User: The target is a DUF5069 domain-containing protein from Verrucomicrobiota, and the binder is a nanobody.

Target: MRHLGSKGSWCRVEALVPRVQCWLQVALTEFLPGFNYKYMSEIIYPRSPRETMSGWVYLPRFVDKIRLHLAGKLPPDYQHNFTKGFDGSWLQAAGVTAEQMIEVVKNSVTDGQVADWVAKNIKKSDAEKTAFRDFVLKRGTEGGEITERLNMRKKESGLEHRNDITTFVDYIDADEKRI

Starting design: DVQLVESGGGLVQAGGSLRVSCAASGRRIKRYIFGWFRQAPGKEREFVAAIRWYDGKTYYADSVKGRFTISRDSAKNTVYLQMNSLKPEDTAVYYCAAMLSEQSDEVGDPEGYYYWGQGTQVTVSS

Folding the sequences together gives this model.
Amino acid sequence: MRHLGSKGSWCRVEALVPRVQCWLQVALTEFLPGFNYKYMSEIIYPRSPRETMSGWVYLPRFVDKIRLHLAGKLPPDYQHNFTKGFDGSWLQAAGVTAEQMIEVVKNSVTDGQVADWVAKNIKKSDAEKTAFRDFVLKRGTEGGEITERLNMRKKESGLEHRNDITTFVDYIDADEKRI
Amino acid sequence: DVQLVESGGGLVQAGGSLRVSCAASGRRIKRYIFGWFRQAPGKEREFVAAIRWYDGKTYYADSVKGRFTISRDSAKNTVYLQMNSLKPEDTAVYYCAAMLSEQSDEVGDPEGYYYWGQGTQVTVSS
């Protein structure tokens, strides 16, 4: 499998712990005697939703999810939401389907190749990309049902005491231990 | 990453009671609905009961309503299934499983559950 050379991504040599392997190791230890759980290392998350590719915030994270999905290594709870939520928001803003973007990533080796395809084939203005960026980075601050959903997620993850978490992007980064 | 370990199965006479337990560990326990399913030999896995962790909302299959009670202990991260008035038809391997709480309209569908325990045998003698 390809390794992606960016900070905090699962391409890092010092942190060779694919998340799928961590979960598979727990199941295999219970059903296959001799399989040693200690050979699994820590979970590697998709990149932060704050990272940017080709002027699109969030896109590096979605690319990581696609790569994990194609390898059969996207954790089940992430698989449930795959292509939905912010993934879906990017697909809608960019004007591409999930199937199309999965194929693009499947046929690419590097982030540079994905970024080049996006730059060439997605003709959205800087203003449109900025509107998407603002939506993503402010999601959860709108009040009402959206903010209540954020508060529920914080409670579900034991983060209700964290006053620095005011957006879904903050929540994802805290839940995945980047902040 | 949720790990589920069932315990408390055994042999019991019809009309008796038994409590099975599911110890949950891992990250984000509060995000999940925890369900009990059962599978008798030669049959498909069937929904029994579920509980949504963060607010305690419960769900029951019609076949067990009034006889079975699902509960949780937040201090121990453990889900319980109290089974009363047991019948020979309740004989099965009982499995604990977990799904995301936002999927609550799918609570009876085993394919919506991402994490499964290895099961505990409950046998009700006639």
């Amino acid at each position: 499998m390809r390794h992606l050379g960016s900070k905090g991504s699962w391409c890092r040599v010092e942190a060779l712990v694919p998340r799928v392997q961590c979960w598979l190791q727990v199941a295999l230890t219970e059903f296959l005697p001799g399989f040693n759980y200690k050979y699994m290392s820590e979970i590697i998350y998709p990149r932060s939703p704050r990272e940017t590719m080709s002027g699109w915030v969030y896109l590096p994270r979605f690319v990581d999810k696609i790569r994990l999905h194609l390898a059969g290594k996207l954790p089940p709870d992430y698989q449930h939401n795959f292509t939905k939520g912010f993934d879906g928001s990017w697909l809608q803003a960019a004007g591409v389907t999930a199937e199309q973007m999965i194929e693009v990533v499947k046929n690419s080796v590097t982030d540079g190749q994905v970024a080049d395809w996006v730059a060439k084939n997605i003709k959205k203005s800087d203003a449109e990309k900025t509107a998407f960026r603002d939506f993503v980075l402010k999601r959860g601050t709108e009040g009402g049902e959206i903010t209540e959903r954020l508060n529920m997620r914080k409670k579900e993850s034991g983060l209700e005491h964290r006053n620095d978490i005011t957006t879904f992007v903050d929540y994802i980064d805290a839940d995945e231990k980047r902040i | 990453d949720v790990q589920l370990v069932e315990s408390g199965g055994g042999l019991v006479q019809a009309g008796g009671s038994l409590r099975v337990s599911c110890a949950a560990s891992g990250r984000r326990i509060k995000r999940y609905i925890f369900g009990w399913f059962r599978q008798a030999p030669g049959k498909e896995r069937e929904f029994v009961a579920a509980i949504r962790w963060y607010d305690g909302k419960t769900y029951y299959a019609d076949s067990v309503k009034g006889r079975f009670t699902i509960s949780r202990d937040s201090a121990k991260n453990t889900v319980y299934l109290q089974m009363n008035s047991l019948k020979p038809e309740d004989t099965a391997v009982y499995y604990c499983a977990a799904m995301l709480s936002e999927q609550s309209d799918e609570v009876g569908d085993p394919e919506g559950y991402y994490y499964w325990g290895q099961g505990t045998q409950v046998t009700v003698s006639s």

How does the starting design sit?

Model: It has no reliably predicted placement on the target. All structures and effects here come from computation, not from experiment. Numbering runs sequentially along each chain, without an antibody scheme, and every edit is to the binder.

User: The first step is Tyr114→Phe in CDR3, where the tyrosine's contacts are unknown. What happens?

Model: Predicted affinity rises, and this becomes the current lead. A defined pose appears, with Phe114 against target Pro76, Asp77 and His80. Without its hydroxyl, the ring may be easier to bury there.

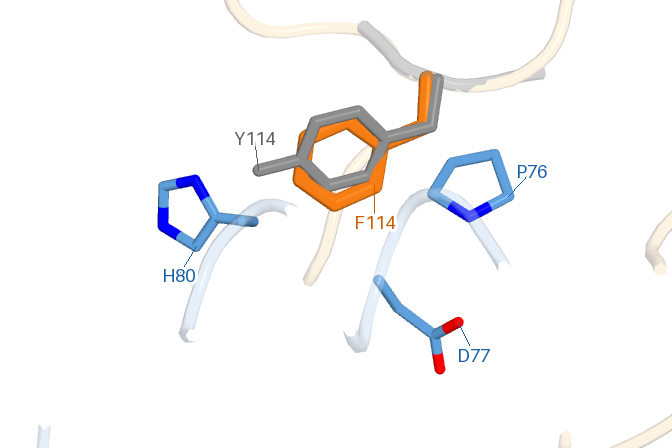
Tyr114→Phe beside target Pro76, Asp77 and His80, with the old side chain gray, the new one orange and target residues blue. Dashes in these pictures mark polar contacts in a single prediction; the description keeps to bonds found in a majority of the models.

User: Leu100 in CDR3 rests against target Asp77. What about Leu100→Arg?

Model: It ranks far worse, so leucine stays. The binder loses its reliable placement. Although arginine could pair with aspartate, its longer, charged side chain apparently fits poorly in this setting.

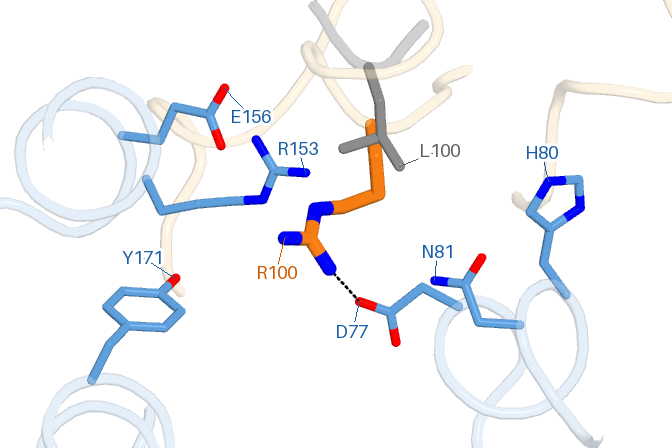
Leu100→Arg with target Asp77, His80, Arg153 and Glu156.

User: Tyr54 in CDR2 lies against target Met152 and Glu156. How does Tyr54→Phe fare?

Model: The prediction is essentially unchanged, and the edit is not kept. Phenylalanine touches the same helix residues, suggesting that the hydroxyl matters little in the current lead.

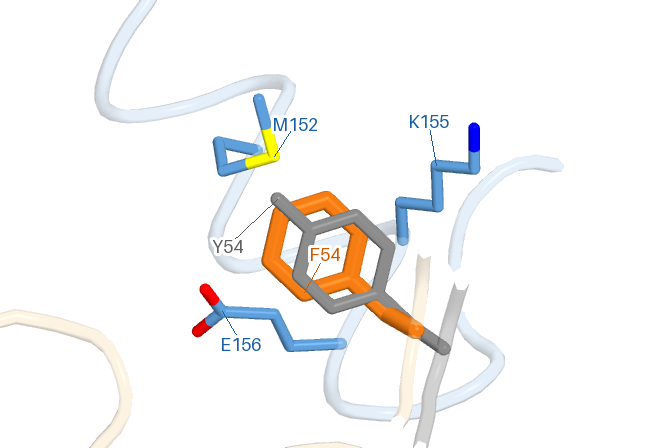
Tyr54→Phe beside target Met152, Lys155 and Glu156.

User: Glu102 in CDR3 forms a salt bridge with target Arg153. What does Glu102→Asp do?

Model: The variant is predicted to bind more weakly and is set aside. Its pose is uncertain. Aspartate keeps the charge but is one carbon shorter, so it may not reach the arginine comfortably.

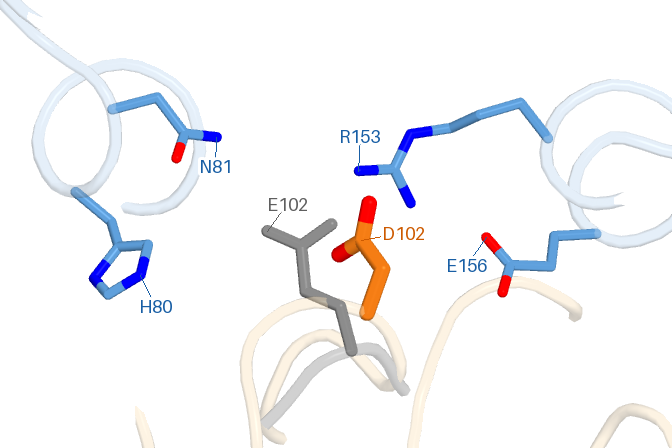
Glu102→Asp laid onto the earlier pose, with target His80, Asn81, Arg153 and Glu156.

User: In CDR1, Lys30 grazes target Glu156 and Gly158. Arg31 lies against target Glu156, sharing a backbone hydrogen bond with it, and sits near target Arg153. What about Lys30→Arg + Arg31→Lys?

Model: The pair comes out ahead in the prediction and is carried forward. Arg30 hydrogen-bonds to the target's Lys155 backbone and touches its Gly158, while Lys31 forms a salt bridge with target Asp175. Binder Tyr54 trades target Met152 for Lys155, and binder Arg28 loses a bridge to target Asp77. Replacing repulsion with attraction at position 31 plausibly helps, but neither edit is tested alone.

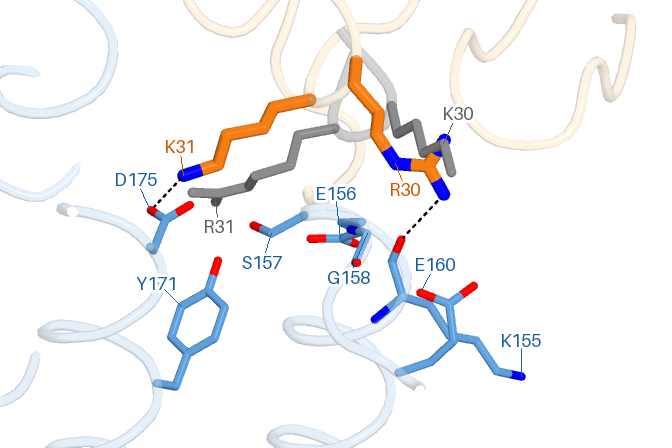
Lys30→Arg + Arg31→Lys with target Lys155, Glu156, Gly158 and Asp175.

User: Arg28 in CDR1 hydrogen-bonds to target Tyr45 and pairs with target Asp175. Does Arg28→Lys change anything?

Model: It ranks about level, and arginine stays. Lysine preserves the salt bridge, while binder Arg27 takes over the hydrogen bond to target Tyr45, which may compensate.

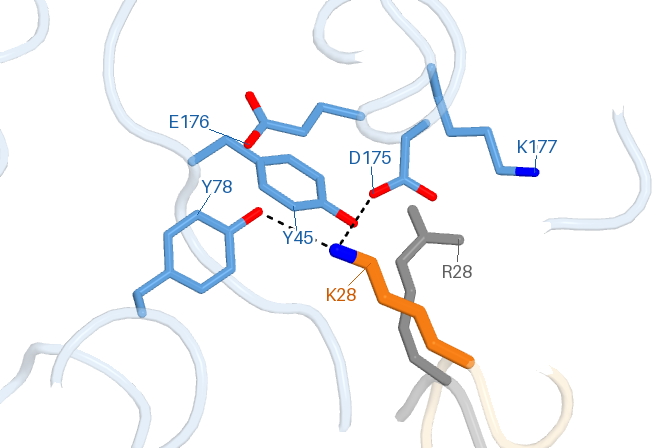
Arg28→Lys near target Tyr45, Tyr78 and Asp175.

User: Tyr32 in CDR1 only brushes target Asp77. What follows from Tyr32→Ala?

Model: The predicted effect is strongly negative, and the edit is dropped. No dependable pose remains. So light a contact doesn't explain the loss, though the ring may support the binder's own loops in a way a methyl group cannot.

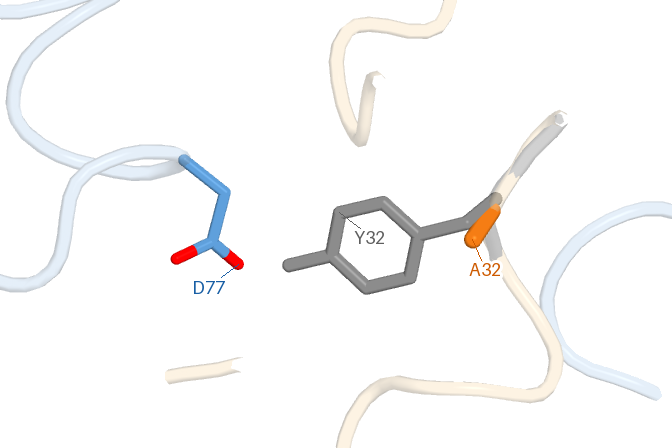
Tyr32→Ala laid onto the earlier pose, beside target Asp77.

User: Arg30 bonds to the target's Lys155 backbone and touches its Gly158. How about Arg30→Tyr?

Model: Predicted affinity falls sharply, so the current lead stands. Tyrosine merely skims target Glu156 and Ser157, although binder Arg28 regains its bridge to target Asp77. A stiff ring probably cannot replace a flexible, positive hydrogen-bond donor at this helix end.

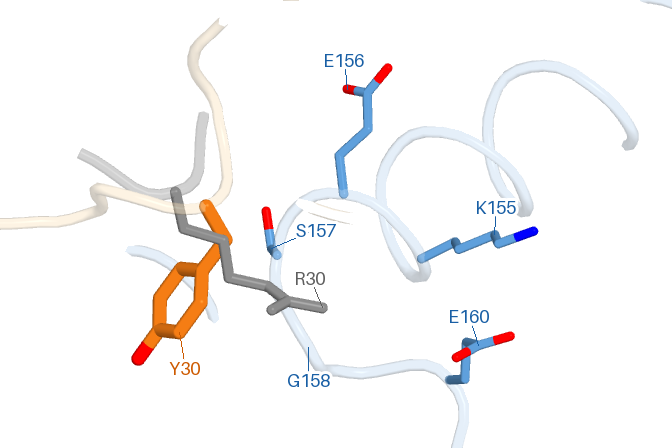
Arg30→Tyr with target Lys155, Glu156, Ser157 and Gly158.

User: Ser101 in CDR3 sits against target Glu156. And Ser101→Ala?

Model: The ranking hardly moves, and serine is retained. Alanine makes the same contact, and the bridge from binder Arg28 to target Asp77 appears here too. The serine hydroxyl seems dispensable.

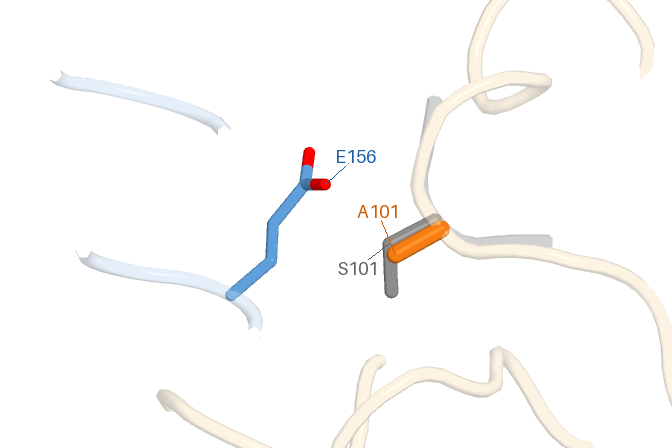
Ser101→Ala beside target Glu156.

User: Tyr54 now touches target Lys155 and Glu156. What does Tyr54→Phe do at this step?

Model: It is predicted to bind more tightly and joins the current lead. Phe54 keeps both contacts and adds target Met152, a suitably nonpolar partner, while binder Arg28 again pairs with target Asp77. The same edit was neutral before the changes at positions 30 and 31, which may have altered how the ring meets the helix.

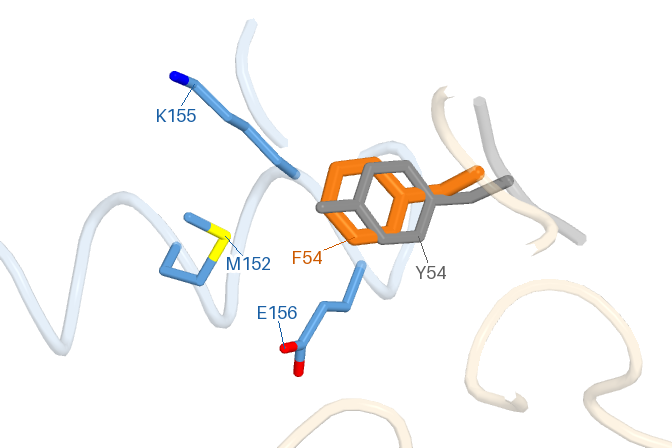
Tyr54→Phe with target Met152, Lys155 and Glu156.

User: Leu100 still rests on target Asp77. How does Leu100→Arg fare in this background?

Model: It comes out far behind in the prediction and is discarded. Arg100 does form a salt bridge with target Asp77, but binder Arg28 loses both its own bridge there and a hydrogen bond to target Tyr78. The two arginines may be competing for one carboxylate in this pose.

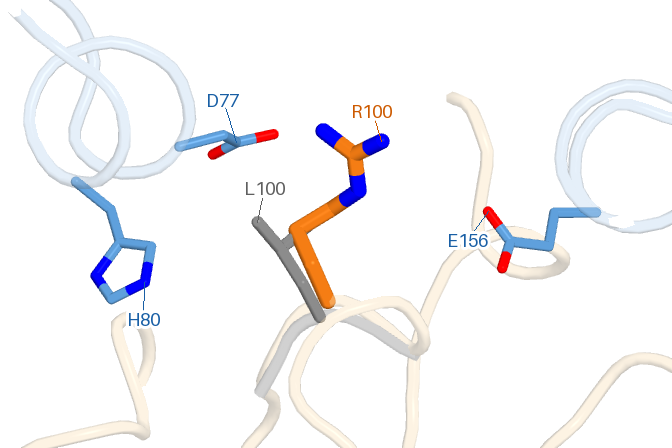
Leu100→Arg beside target Asp77, His80 and Glu156.

User: Lys31 hydrogen-bonds to target Tyr171 and pairs with target Asp175. What about Lys31→His?

Model: That ranks worse, so lysine remains. Histidine instead touches target Glu156 and bonds to target Ser157. Among other shifts, binder Arg30 gains a backbone bond but loses its bridge to target Glu160, and binder Asp1 nears the like-charged target Asp77. Shorter and mostly neutral, histidine is probably a poor partner for target Asp175.

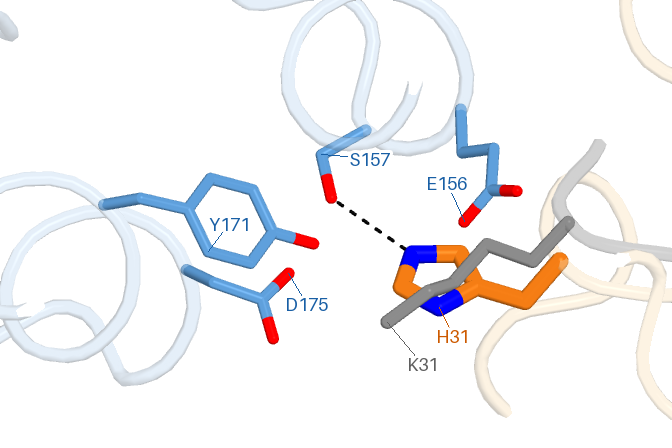
Lys31→His with target Glu156, Ser157, Tyr171 and Asp175.

User: Next is Arg27→Trp + Arg30→Lys + Phe54→Gln + Leu100→His. Arg27 in CDR1 touches target Ile43, and Arg30 engages target Lys155 through Gly158, plus Glu160. Phe54 lies on the target's Met152 helix, and Leu100 on its Asp77. What is the result?

Model: Predicted affinity falls steeply, and none of the edits is kept. The binder can no longer be placed with confidence. Losing the Phe54 ring and Arg30's contacts could contribute, but the four effects cannot be separated.

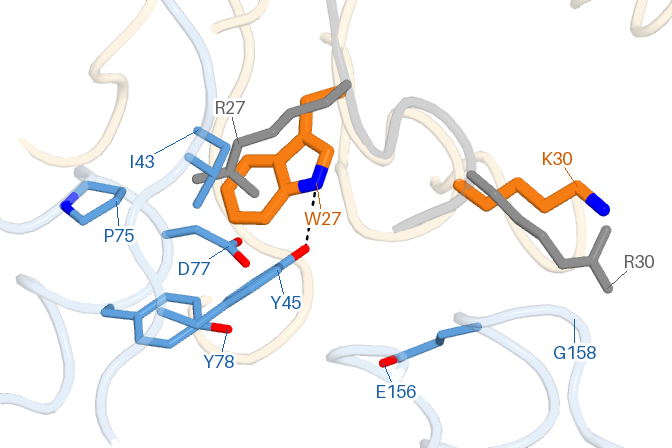
Arg27→Trp + Arg30→Lys with target Ile43, Tyr45, Glu156 and Gly158.

User: What about Arg27→Leu + Tyr32→Phe + Leu100→Arg + Phe114→Trp? Beforehand, Arg27 touches target Ile43, Tyr32 grazes target Asp77, Leu100 rests on that aspartate, and Phe114 covers target Pro76, Asp77 and His80.

Model: The predicted effect is positive, and all four enter the current lead. The pose shifts. Leu27 and Phe32 meet target Pro76, as does framework Val2, and Phe32 also lies against target Asp77. Trp114 contacts target Gln79 and His80, hydrogen-bonding to the latter.

Arg100 now bonds to the target's Asp77 backbone, touches its His80 and pairs with its Glu156, despite the nearby positive charge of target Arg153. Binder Arg28 picks up target Ile43, while binder Arg30 exchanges some packing and its bridge to target Glu160 for a bond to the target's Glu156 backbone. The new nonpolar packing may position the binder to accommodate an arginine that was costly alone, but no single edit can take the credit.

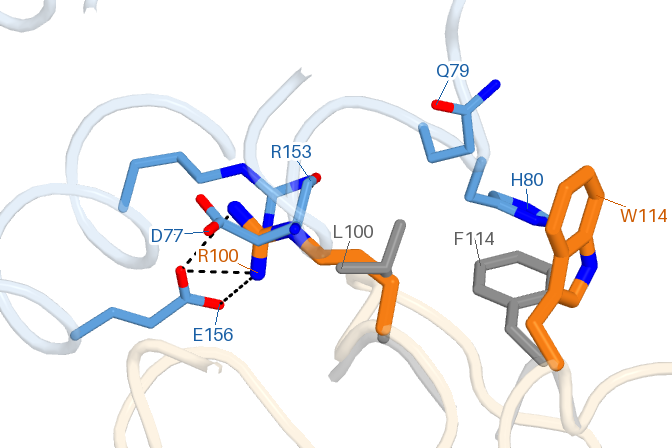
Leu100→Arg + Phe114→Trp, with the old binder laid onto the new pose, beside target Asp77, Gln79, His80, Arg153 and Glu156.

User: Arg100 thus spans target Asp77, His80 and Glu156, while Gln103 in CDR3 touches target Arg149. What does Arg100→Pro + Gln103→Leu do?

Model: The design is predicted to bind far more weakly and is not adopted. The pose moves, and neither new residue holds a consistent target contact. Binder Arg28 gains packing against target Tyr78, but binder Trp114 leaves target Gln79, and binder Tyr115 loses its bond to the target's Pro76 backbone. Proline removes arginine's polar contacts and may distort CDR3, though the leucine could share responsibility.

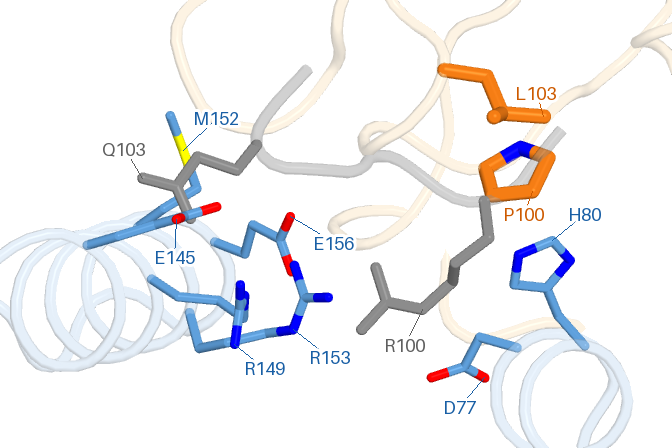
Arg100→Pro + Gln103→Leu with target Asp77, His80, Arg149 and Glu156.

User: Which design is best overall?

Model: The current lead, carrying Arg27→Leu + Lys30→Arg + Arg31→Lys + Tyr32→Phe + Tyr54→Phe + Leu100→Arg + Tyr114→Trp. It ranks far better than the start and has a confidently predicted interface.

Final design: DVQLVESGGGLVQAGGSLRVSCAASGLRIRKFIFGWFRQAPGKEREFVAAIRWFDGKTYYADSVKGRFTISRDSAKNTVYLQMNSLKPEDTAVYYCAAMRSEQSDEVGDPEGYWYWGQGTQVTVSS

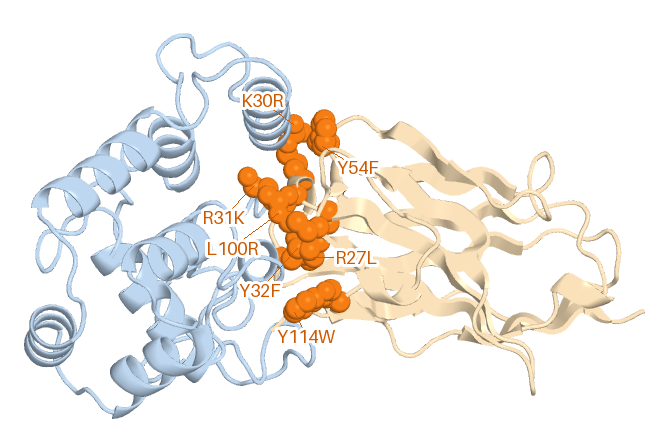
The whole final complex, with the target pale blue, the binder pale orange and side chains that differ from the start as orange spheres.

User: What does this target want from a binder?

Model: The predictions favor positive CDR1 side chains: Arg28 and Lys31 facing target Asp175, and Arg30 reaching the target's backbone at Lys155 and Glu156. They also favor nonpolar or aromatic packing, with Leu27 and Phe32 around target Pro76, Trp114 on target His80, and Phe54 on target Met152. In CDR3, Glu102 has the charge and reach for target Arg153, while Arg100 links target Asp77 and Glu156 but is favored only alongside its companion edits.

They disfavor removing the ring at 32, shortening the acid at 102, tyrosine at 30, histidine at 31, and proline at 100 combined with leucine at 103. A new salt bridge is no guarantee of better predicted affinity, especially when it displaces existing contacts.